# Side-chain changes in a minibinder against a penicillinase repressor

The target was a penicillinase repressor from Acidobacteriota, possibly a single domain of it. Its site was a mostly helical surface of nonpolar and charged residues, with adjoining loops.

Target sequence: MVDRFLGYTSFPVTRPLPPLTLGDLEMEVLEQLWRLGSGDVRAVHAAQNKGRDNHPNTVQSALERLFRKGLLDREKQGHAYIYTPRMTREELAARLIDDTLQRVKGPEPLPMLAAFVDLAMGQDPAVLDELELLLKARRAEQRGR

Starting binder, 63 residues with two helices: MRRSSFKIAAILIEFLLALAEEFAKGDDPEGREQQKIIQQNLRNIMRIFKREEEEEEEEEERQ

The predicted pose of the binder on its target:
């Protein structure tokens, strides 16, 4: 249950995580793997944008960087590795949000939440209704345990 | 993810951008490096949420 909660977890969010810096090519390669489920260099290279082919060596370097960053698993099949994502899009987004919040070093949590609510009201006042629905849904999940 | 969740996510991203602008008022090299990382993170987060929205729209059209 904790892991299904938006990334606000006691699960090692309080420990410094390694910096997770992802460039454009790394994100593109990871997105292709999410769509493919798994793949080797050739599969990922073939799935890339038709108008801007990179050399296969560039794709292989990105796959290796993603593997070293802990974002991919790999298994050797003949002379090639088959890569598989270790986390979902949502899990990566949560990790990136957490990393960003740690770097901001802003106000305490409650003033920060108040500022977020104020921003949301300024952008789209109807968002308060949506936040209320989300909170009700989350409270219903807790009661239904 | 539902359309209401994407609205909230977009507002969250704007909120994080506003915080990053406040954080980046320092001129020191460490502050500029943190700002670069934050901007890259925010771009990647937007990319993830936009892609999820596109896939959900494609799935709904197939009904």
């Amino acid at each position: 249950m904790v892991d299904r909660f938006l990334g606000y977890t006691s699960f090692p969010v309080t420990r410094p995580l390694p910096p997770l810096t992802l460039g454009d090519l790394e994100m593109e390669v990871l997105e292709q793997l999410w769509r493919l489920g798994s793949g080797d260099v050739r599969a990922v290279h073939a799935a890339q944008n038709k108008g801007r082919d990179n050399h296969p060596n560039t794709v292989q370097s990105a796959l290796e960087r993603l593997f070293r960053k802990g974002l991919l698993d790999r298994e050797k099949q003949g002379h090639a590795y088959i890569y598989t994502p270790r986390m979902t899009r949502e899990e990566l987004a949560a990790r990136l949000i957490d990393d960003t919040l740690q770097r901001v070093k802003g106000p305490e949590p409650l003033p920060m939440l108040a500022a977020f609510v104020d921003l949301a009201m300024g952008q789209d006042p109807a968002v308060l209704d949506e936040l209320e629905l989300l909170l009700k849904a989350r409270r219903a999940e807790q009661r239904g345990r | 993810m539902r359309r209401s969740s994407f609205k909230i996510a977009a507002i969250l991203i704007e909120f994080l951008l506003a915080l990053a602008e406040e954080f980046a008022k320092g001129d020191d090299p460490e502050g500029r490096e943190q700002q670069k990382i934050i901007q890259q993170n925010l771009r990647n987060i937007m990319r993830i949420f936009k892609r999820e929205e596109e896939e959900e729209e494609e799935e709904e059209e197939r009904q």

All structures and effects on binding described here came from prediction, not from laboratory experiments. Each variant was built on the working design, the best so far, and compared with it. Changed residues belong to the binder, and their contact partners to the target.

## Q34D

Gln34, in helix 2, hydrogen-bonded to target Arg103. With aspartate there, the variant was predicted to bind more tightly and became the working design. Asp34 lay against Arg103 and formed a salt bridge, suggesting that a negative charge suited the arginine better than a neutral amide.

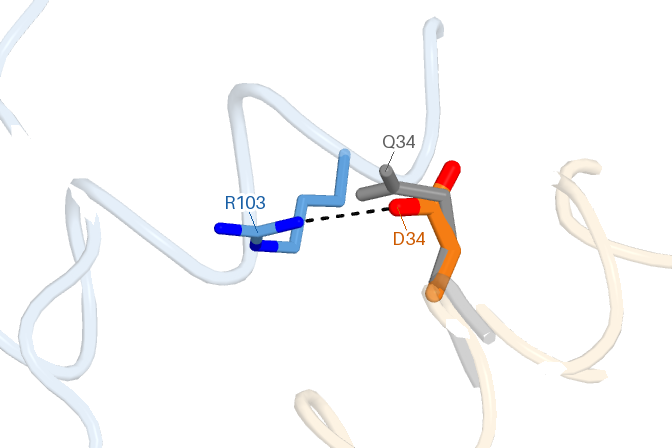
Q34D beside target Arg103, with the old side chain gray, the new one orange and target residues blue. Here and below, any dashes link polar atoms that lie close in one sampled model; the text counts only contacts that most of the models share.

## S4H + D34Y

Ser4, in helix 1, touched target Glu130, while Asp34 paired with Arg103. The variant came out far behind in the prediction. It could not be placed reliably on the target, so its contacts were unknown. Losing the salt bridge may have contributed, but neither change was tested alone.

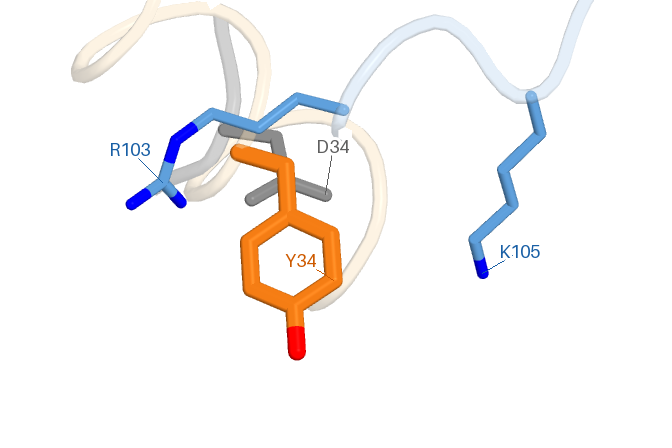
D34Y overlaid on the earlier design's pose, near target Arg103 and Lys105.

## E14K + N44Y

Glu14 (helix 1) hydrogen-bonded to target Gln123; Asn44 (helix 2) bonded to the Leu22 backbone and touched Met27. Predicted affinity was essentially unchanged. Both replacements kept these contacts, and Tyr44 added hydrogen bonds to Asp24. Losses elsewhere, including binder Leu16 against target Thr100, may have offset the gain.

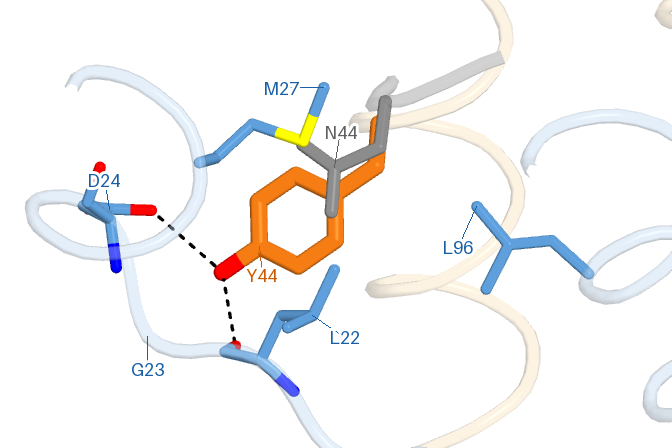
N44Y with target Leu22, Asp24 and Met27.

## N44D

Asn44, with its bond to the target Leu22 backbone, next became aspartate. The variant finished level in silico. Asp44 still touched Met27 but lacked the amide donor and lost the bond, which therefore seemed dispensable.

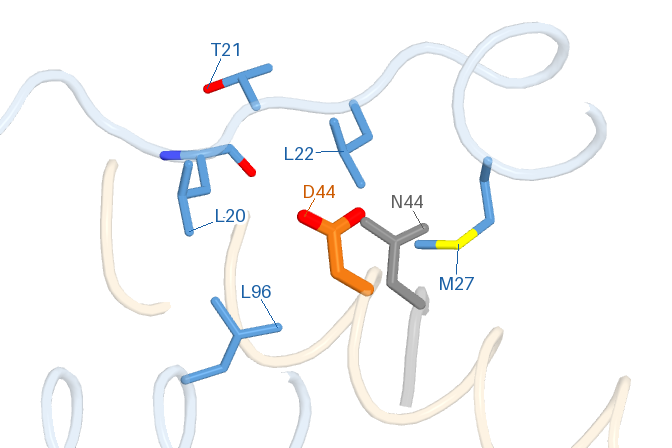
N44D with target Leu22 and Met27.

## I38V

Ile38, in helix 2, rested against target Thr100 and Arg103. Shortening it left the modelled interface about as good. Val38 reached both partners, so the extra carbon apparently mattered little.

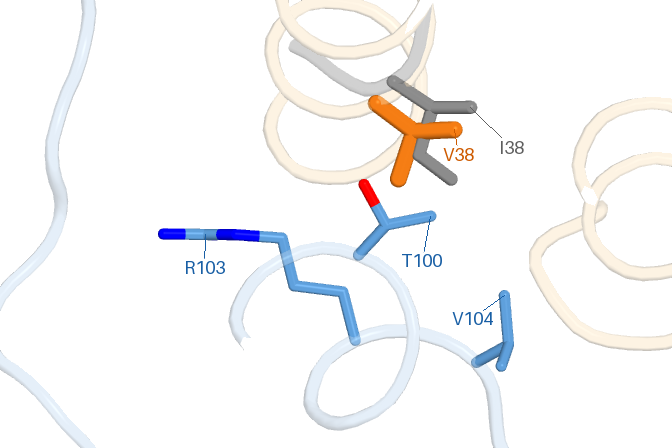
I38V with target Thr100, Arg103 and Val104.

## L12Y + I48F

Leu12 (helix 1) contacted target Ile97 and Phe116, and Ile48 (helix 2) sat among Met27, Arg89, Leu92 and Ala93. The variant underperformed severely in silico, with no dependable binding arrangement. One or both aromatic rings probably exceeded the space available.

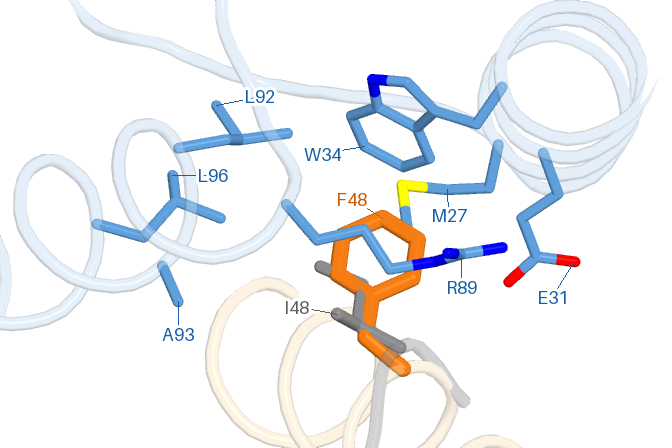
I48F among target Met27, Arg89, Leu92 and Ala93.

## N41H + E52M

In helix 2, Asn41 touched target Leu96 and hydrogen-bonded to Asp99 and Thr100, whereas Glu52 had no consistent partner. The modelled interface improved, and both changes were kept. His41 retained Leu96 and the Asp99 bond, and Met52 lay along Arg89 and Glu90. Added packing or the removal of an acid near Glu90 could explain the gain; their shares were not separated.

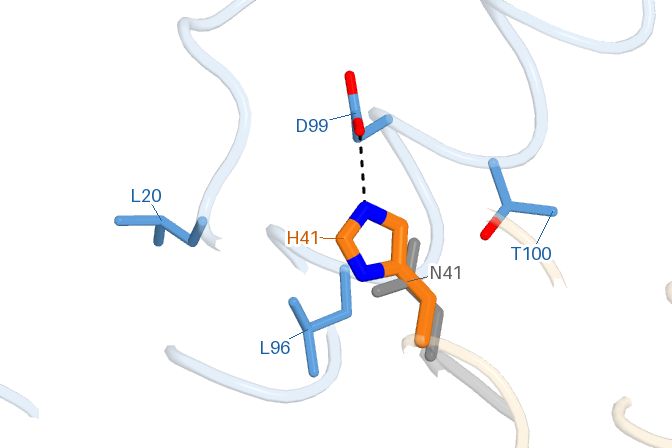
N41H with target Leu96, Asp99 and Thr100.

## E14H + F15T

Glu14 bonded to target Gln123, and its neighbour Phe15 covered Met112, Ala115, Phe116 and Leu119. Predicted affinity was lower. His14 made no lasting contact, and Thr15 reached only Phe116 and Leu119. A small polar residue probably covered this nonpolar patch poorly, although the lost hydrogen bond may also have counted.

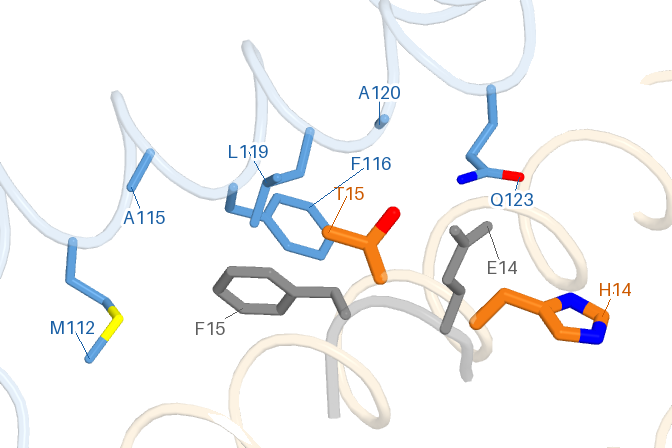
F15T and E14H with target Met112, Phe116, Leu119 and Gln123.

## S4N + I45Y

Ser4 hydrogen-bonded to target Glu130, and Ile45, in helix 2, met Leu96 and Ile97. This pair was predicted to bind more weakly. Asn4 preserved its bond, while Tyr45 exchanged Leu96 for Ala93, making a poorly fitting tyrosine the likelier cause.

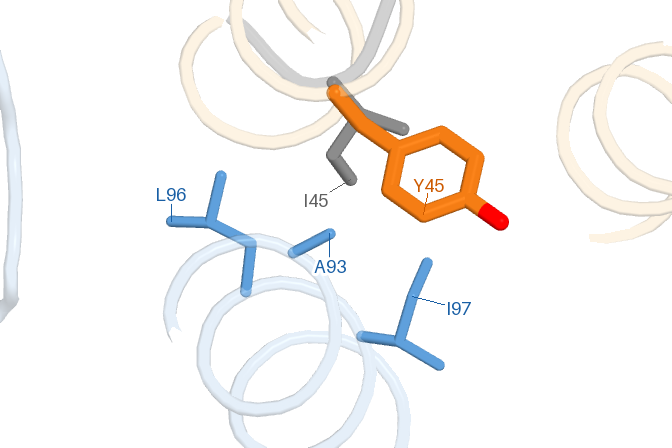
I45Y with target Ala93, Leu96 and Ile97.

## F23R + I45L + R51A

Phe23 (helix 1) touched target Val104, Gly106 and Pro107, and Ile45 met Leu96 and Ile97. Arg51 (helix 2) contacted Glu31 but lay near the positive Arg35. The variant outperformed the working design in silico and replaced it.

Arg23 hydrogen-bonded to the target Arg103 backbone and touched Val104 and Lys105, despite sharing the lysine's charge. Leu45 added Ala93, and Ala51 only grazed the target. The new bond, broader packing and reduced repulsion from Arg35 were all plausible contributors.

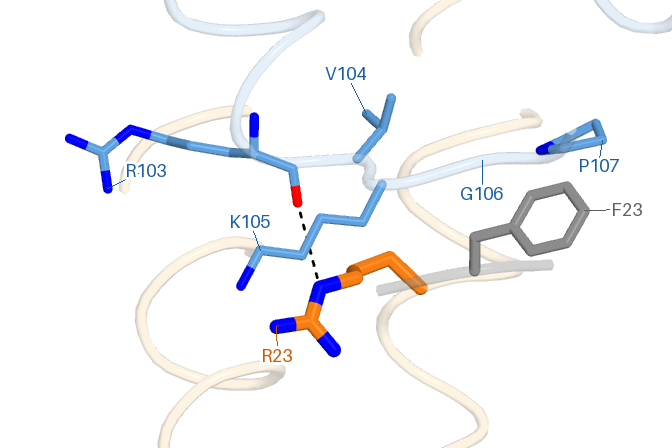
F23R with target Arg103, Val104 and Lys105.

## R23I + E30K + E58P

Arg23 bonded to the target Arg103 backbone, while Glu30 and Glu58, in helix 2, formed salt bridges with Lys105 and Arg35, respectively. The modelled interface deteriorated. These polar links all disappeared: Ile23 kept only Val104, and Lys30 faced the like-charged Lys105. Poorer charge matching was a likely cause, and proline may also have disturbed the helix.

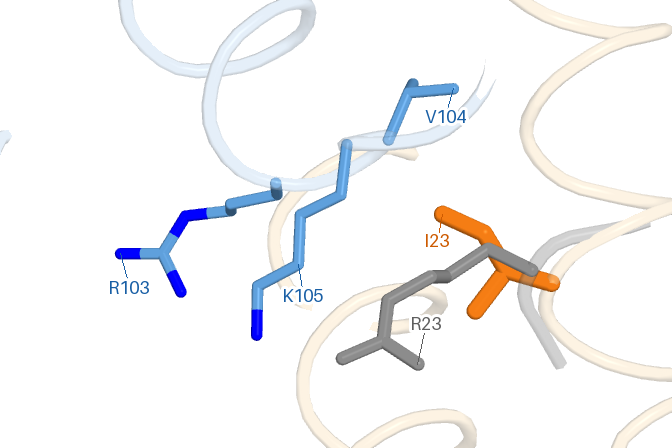
R23I with target Arg103, Val104 and Lys105.

## I11F + L19A + Q40N

In helix 1, Ile11 contacted target Phe116, Leu119, Ala120 and Gln123, and Leu19 spanned Val104 and Met112. Gln40, in helix 2, bonded to the Leu22 backbone. The variant came out behind in the prediction. Phe11 and Asn40 preserved those contacts, but Ala19 fell short of Met112, pointing tentatively to lost packing there.

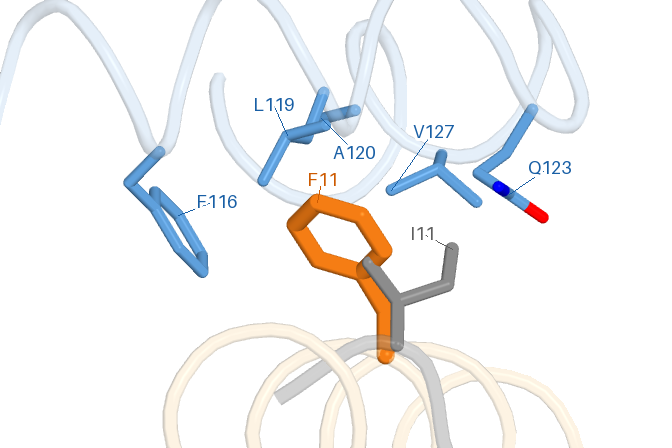
I11F with target Phe116, Leu119, Ala120 and Gln123.

## S4L + G26L

Ser4 touched target Glu130; Gly26, in the binder's loop, had no regular partner. Predicted affinity was higher, so both changes were carried forward. Leu4 additionally reached Ala126, and binder Ser5 gained a hydrogen bond to Glu130, which may have helped. Leu26 did not engage the target, so contacts could not explain any part it played.

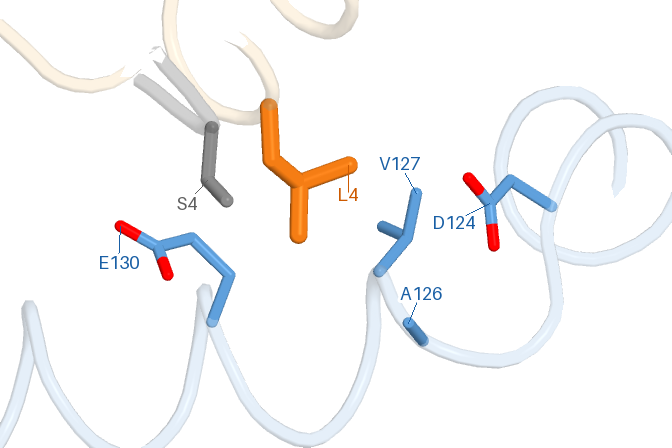
S4L with target Ala126 and Glu130.

## L12V

Leu12 lay against target Ile97 and Phe116. Valine made no appreciable difference to predicted binding. It kept both contacts, suggesting that a smaller aliphatic group sufficed.

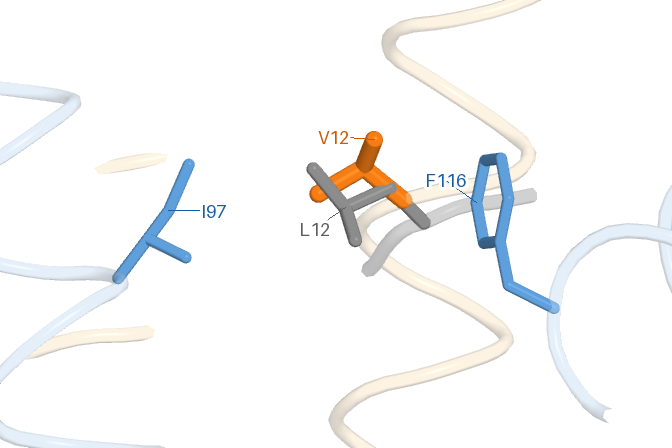
L12V with target Ile97 and Phe116.

## I11F + L12V + I38A

Ile11 touched target Leu119, Ala120 and Gln123; Leu12 met Ile97 and Phe116; Ile38 met Thr100 and Arg103. The variant roughly tied with the working design in the prediction. Phe11 picked up Phe116 as Val12 lost it, a possible compensation, and Ala38 made only marginal contact. Tolerance of Phe11 here added to the suspicion that L19A caused the earlier setback.

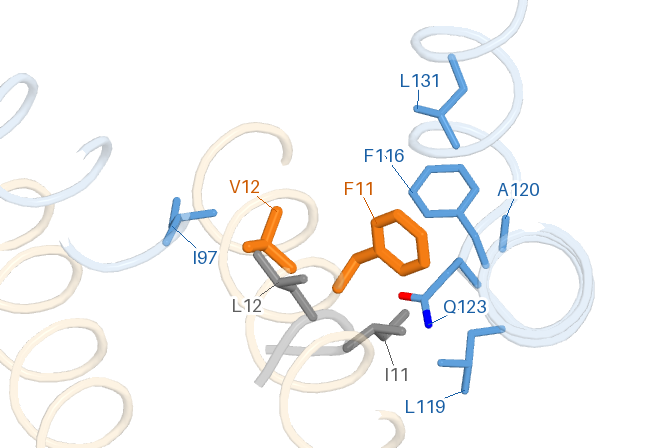
I11F and L12V with target Ile97, Phe116 and Leu119.

## L19V + F49Y

Leu19 bridged target Val104 and Met112, while Phe49, in helix 2, just brushed Ala93. Weaker binding was predicted. Tyr49 settled against Ala93 and the binder's N-terminus gained contacts, but Val19 lost Met112, and several other helix 1 contacts lapsed. As with alanine, insufficient reach at position 19 was a plausible but unisolated cause.

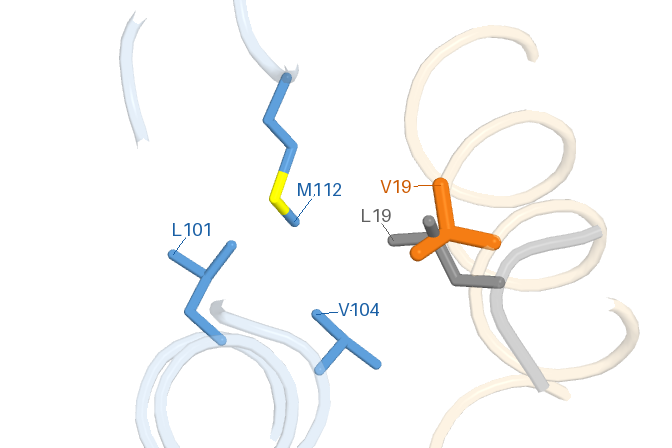
L19V with target Leu101, Val104 and Met112.

## Q40S

Gln40 touched target Leu22 and bonded to its backbone. With serine, predicted affinity held steady. Ser40 scarcely reached Thr21 or Leu22, implying that the bond contributed little.

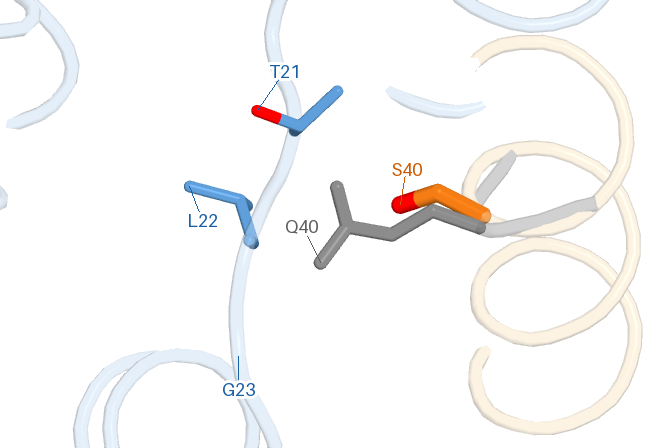
Q40S with target Thr21, Leu22 and Gly23.

## L12V + R43K

Leu12 contacted target Ile97 and Phe116, and Arg43, in helix 2, only skimmed Asp24. The variant performed comparably in silico. Lys43 formed a salt bridge with Asp24, while Val12 retained only Phe116. These effects may have been small or may have cancelled.

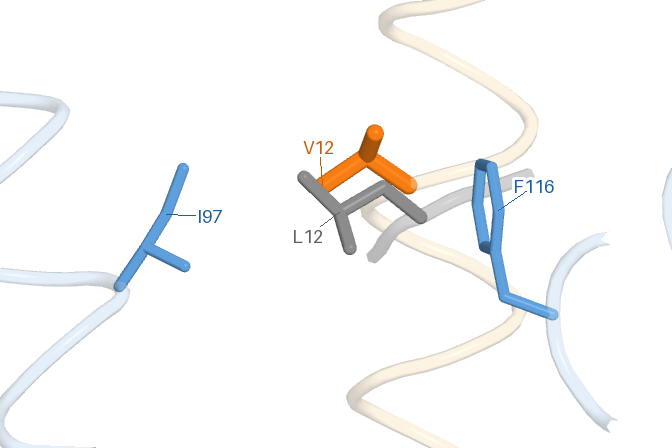
L12V beside target Ile97 and Phe116.

## R3S + Q40N + R47F

Arg3 (helix 1) had no stable partner, Gln40 bonded to the target Leu22 backbone, and Arg47 (helix 2) paired with Asp24. The modelled interface neither improved nor deteriorated noticeably. Ser3 stayed unengaged, Asn40 kept the bond, and Phe47 lay on Met27, Glu28 and Glu31. Binder Arg43 took over the Asp24 salt bridge, perhaps cushioning the loss.

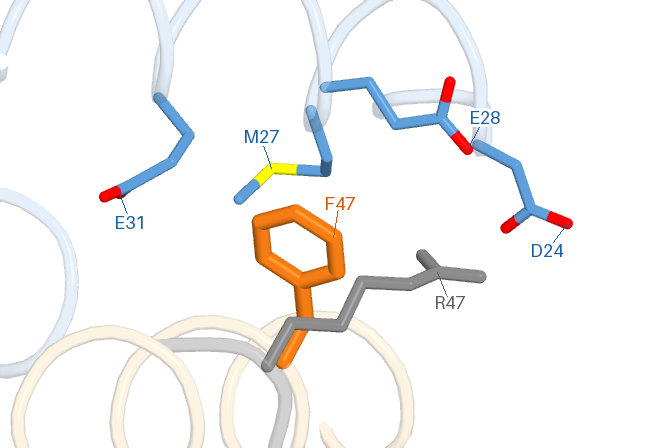
R47F with target Asp24, Met27, Glu28 and Glu31.

## S4L + F23R + G26L + Q34D + N41H + I45L + R51A + E52M

The best design overall arose with S4L + G26L and carried all the retained changes. It was predicted to bind far more tightly than the starting binder, through a confidently modelled interface.

Final sequence: MRRLSFKIAAILIEFLLALAEERAKLDDPEGREDQKIIQQHLRNLMRIFKAMEEEEEEEEERQ

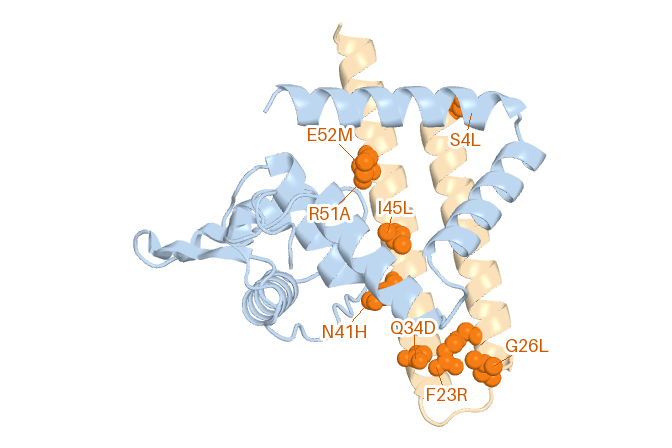
The final complex, with the target pale blue, the binder pale orange and side chains differing from the start as orange spheres.

The predictions favored a nonpolar core across both binder helices. In helix 1, this meant a large hydrophobic residue at 15 over target Met112 to Leu119, leucine's reach at 19, and nonpolar residues at 11 and 12. In helix 2, it meant aliphatic side chains at 45 and 48 against target Met27 and Leu92 to Ile97.

Around the core, they favored acids facing target Arg103, Lys105 and Arg35, at binder positions 34, 30 and 58; only Asp34 showed its benefit in isolation. Binder Leu4, Arg23, Leu26, His41, Leu45, Ala51 and Met52 were favored in combinations, while positions 38, 40 and 44 tolerated substitution. Judging from variants with several changes, the predictions argued against aromatic bulk at 12, 45 or 48, shorter side chains at 15 or 19, and removal of the acids that meet the target's positive charges.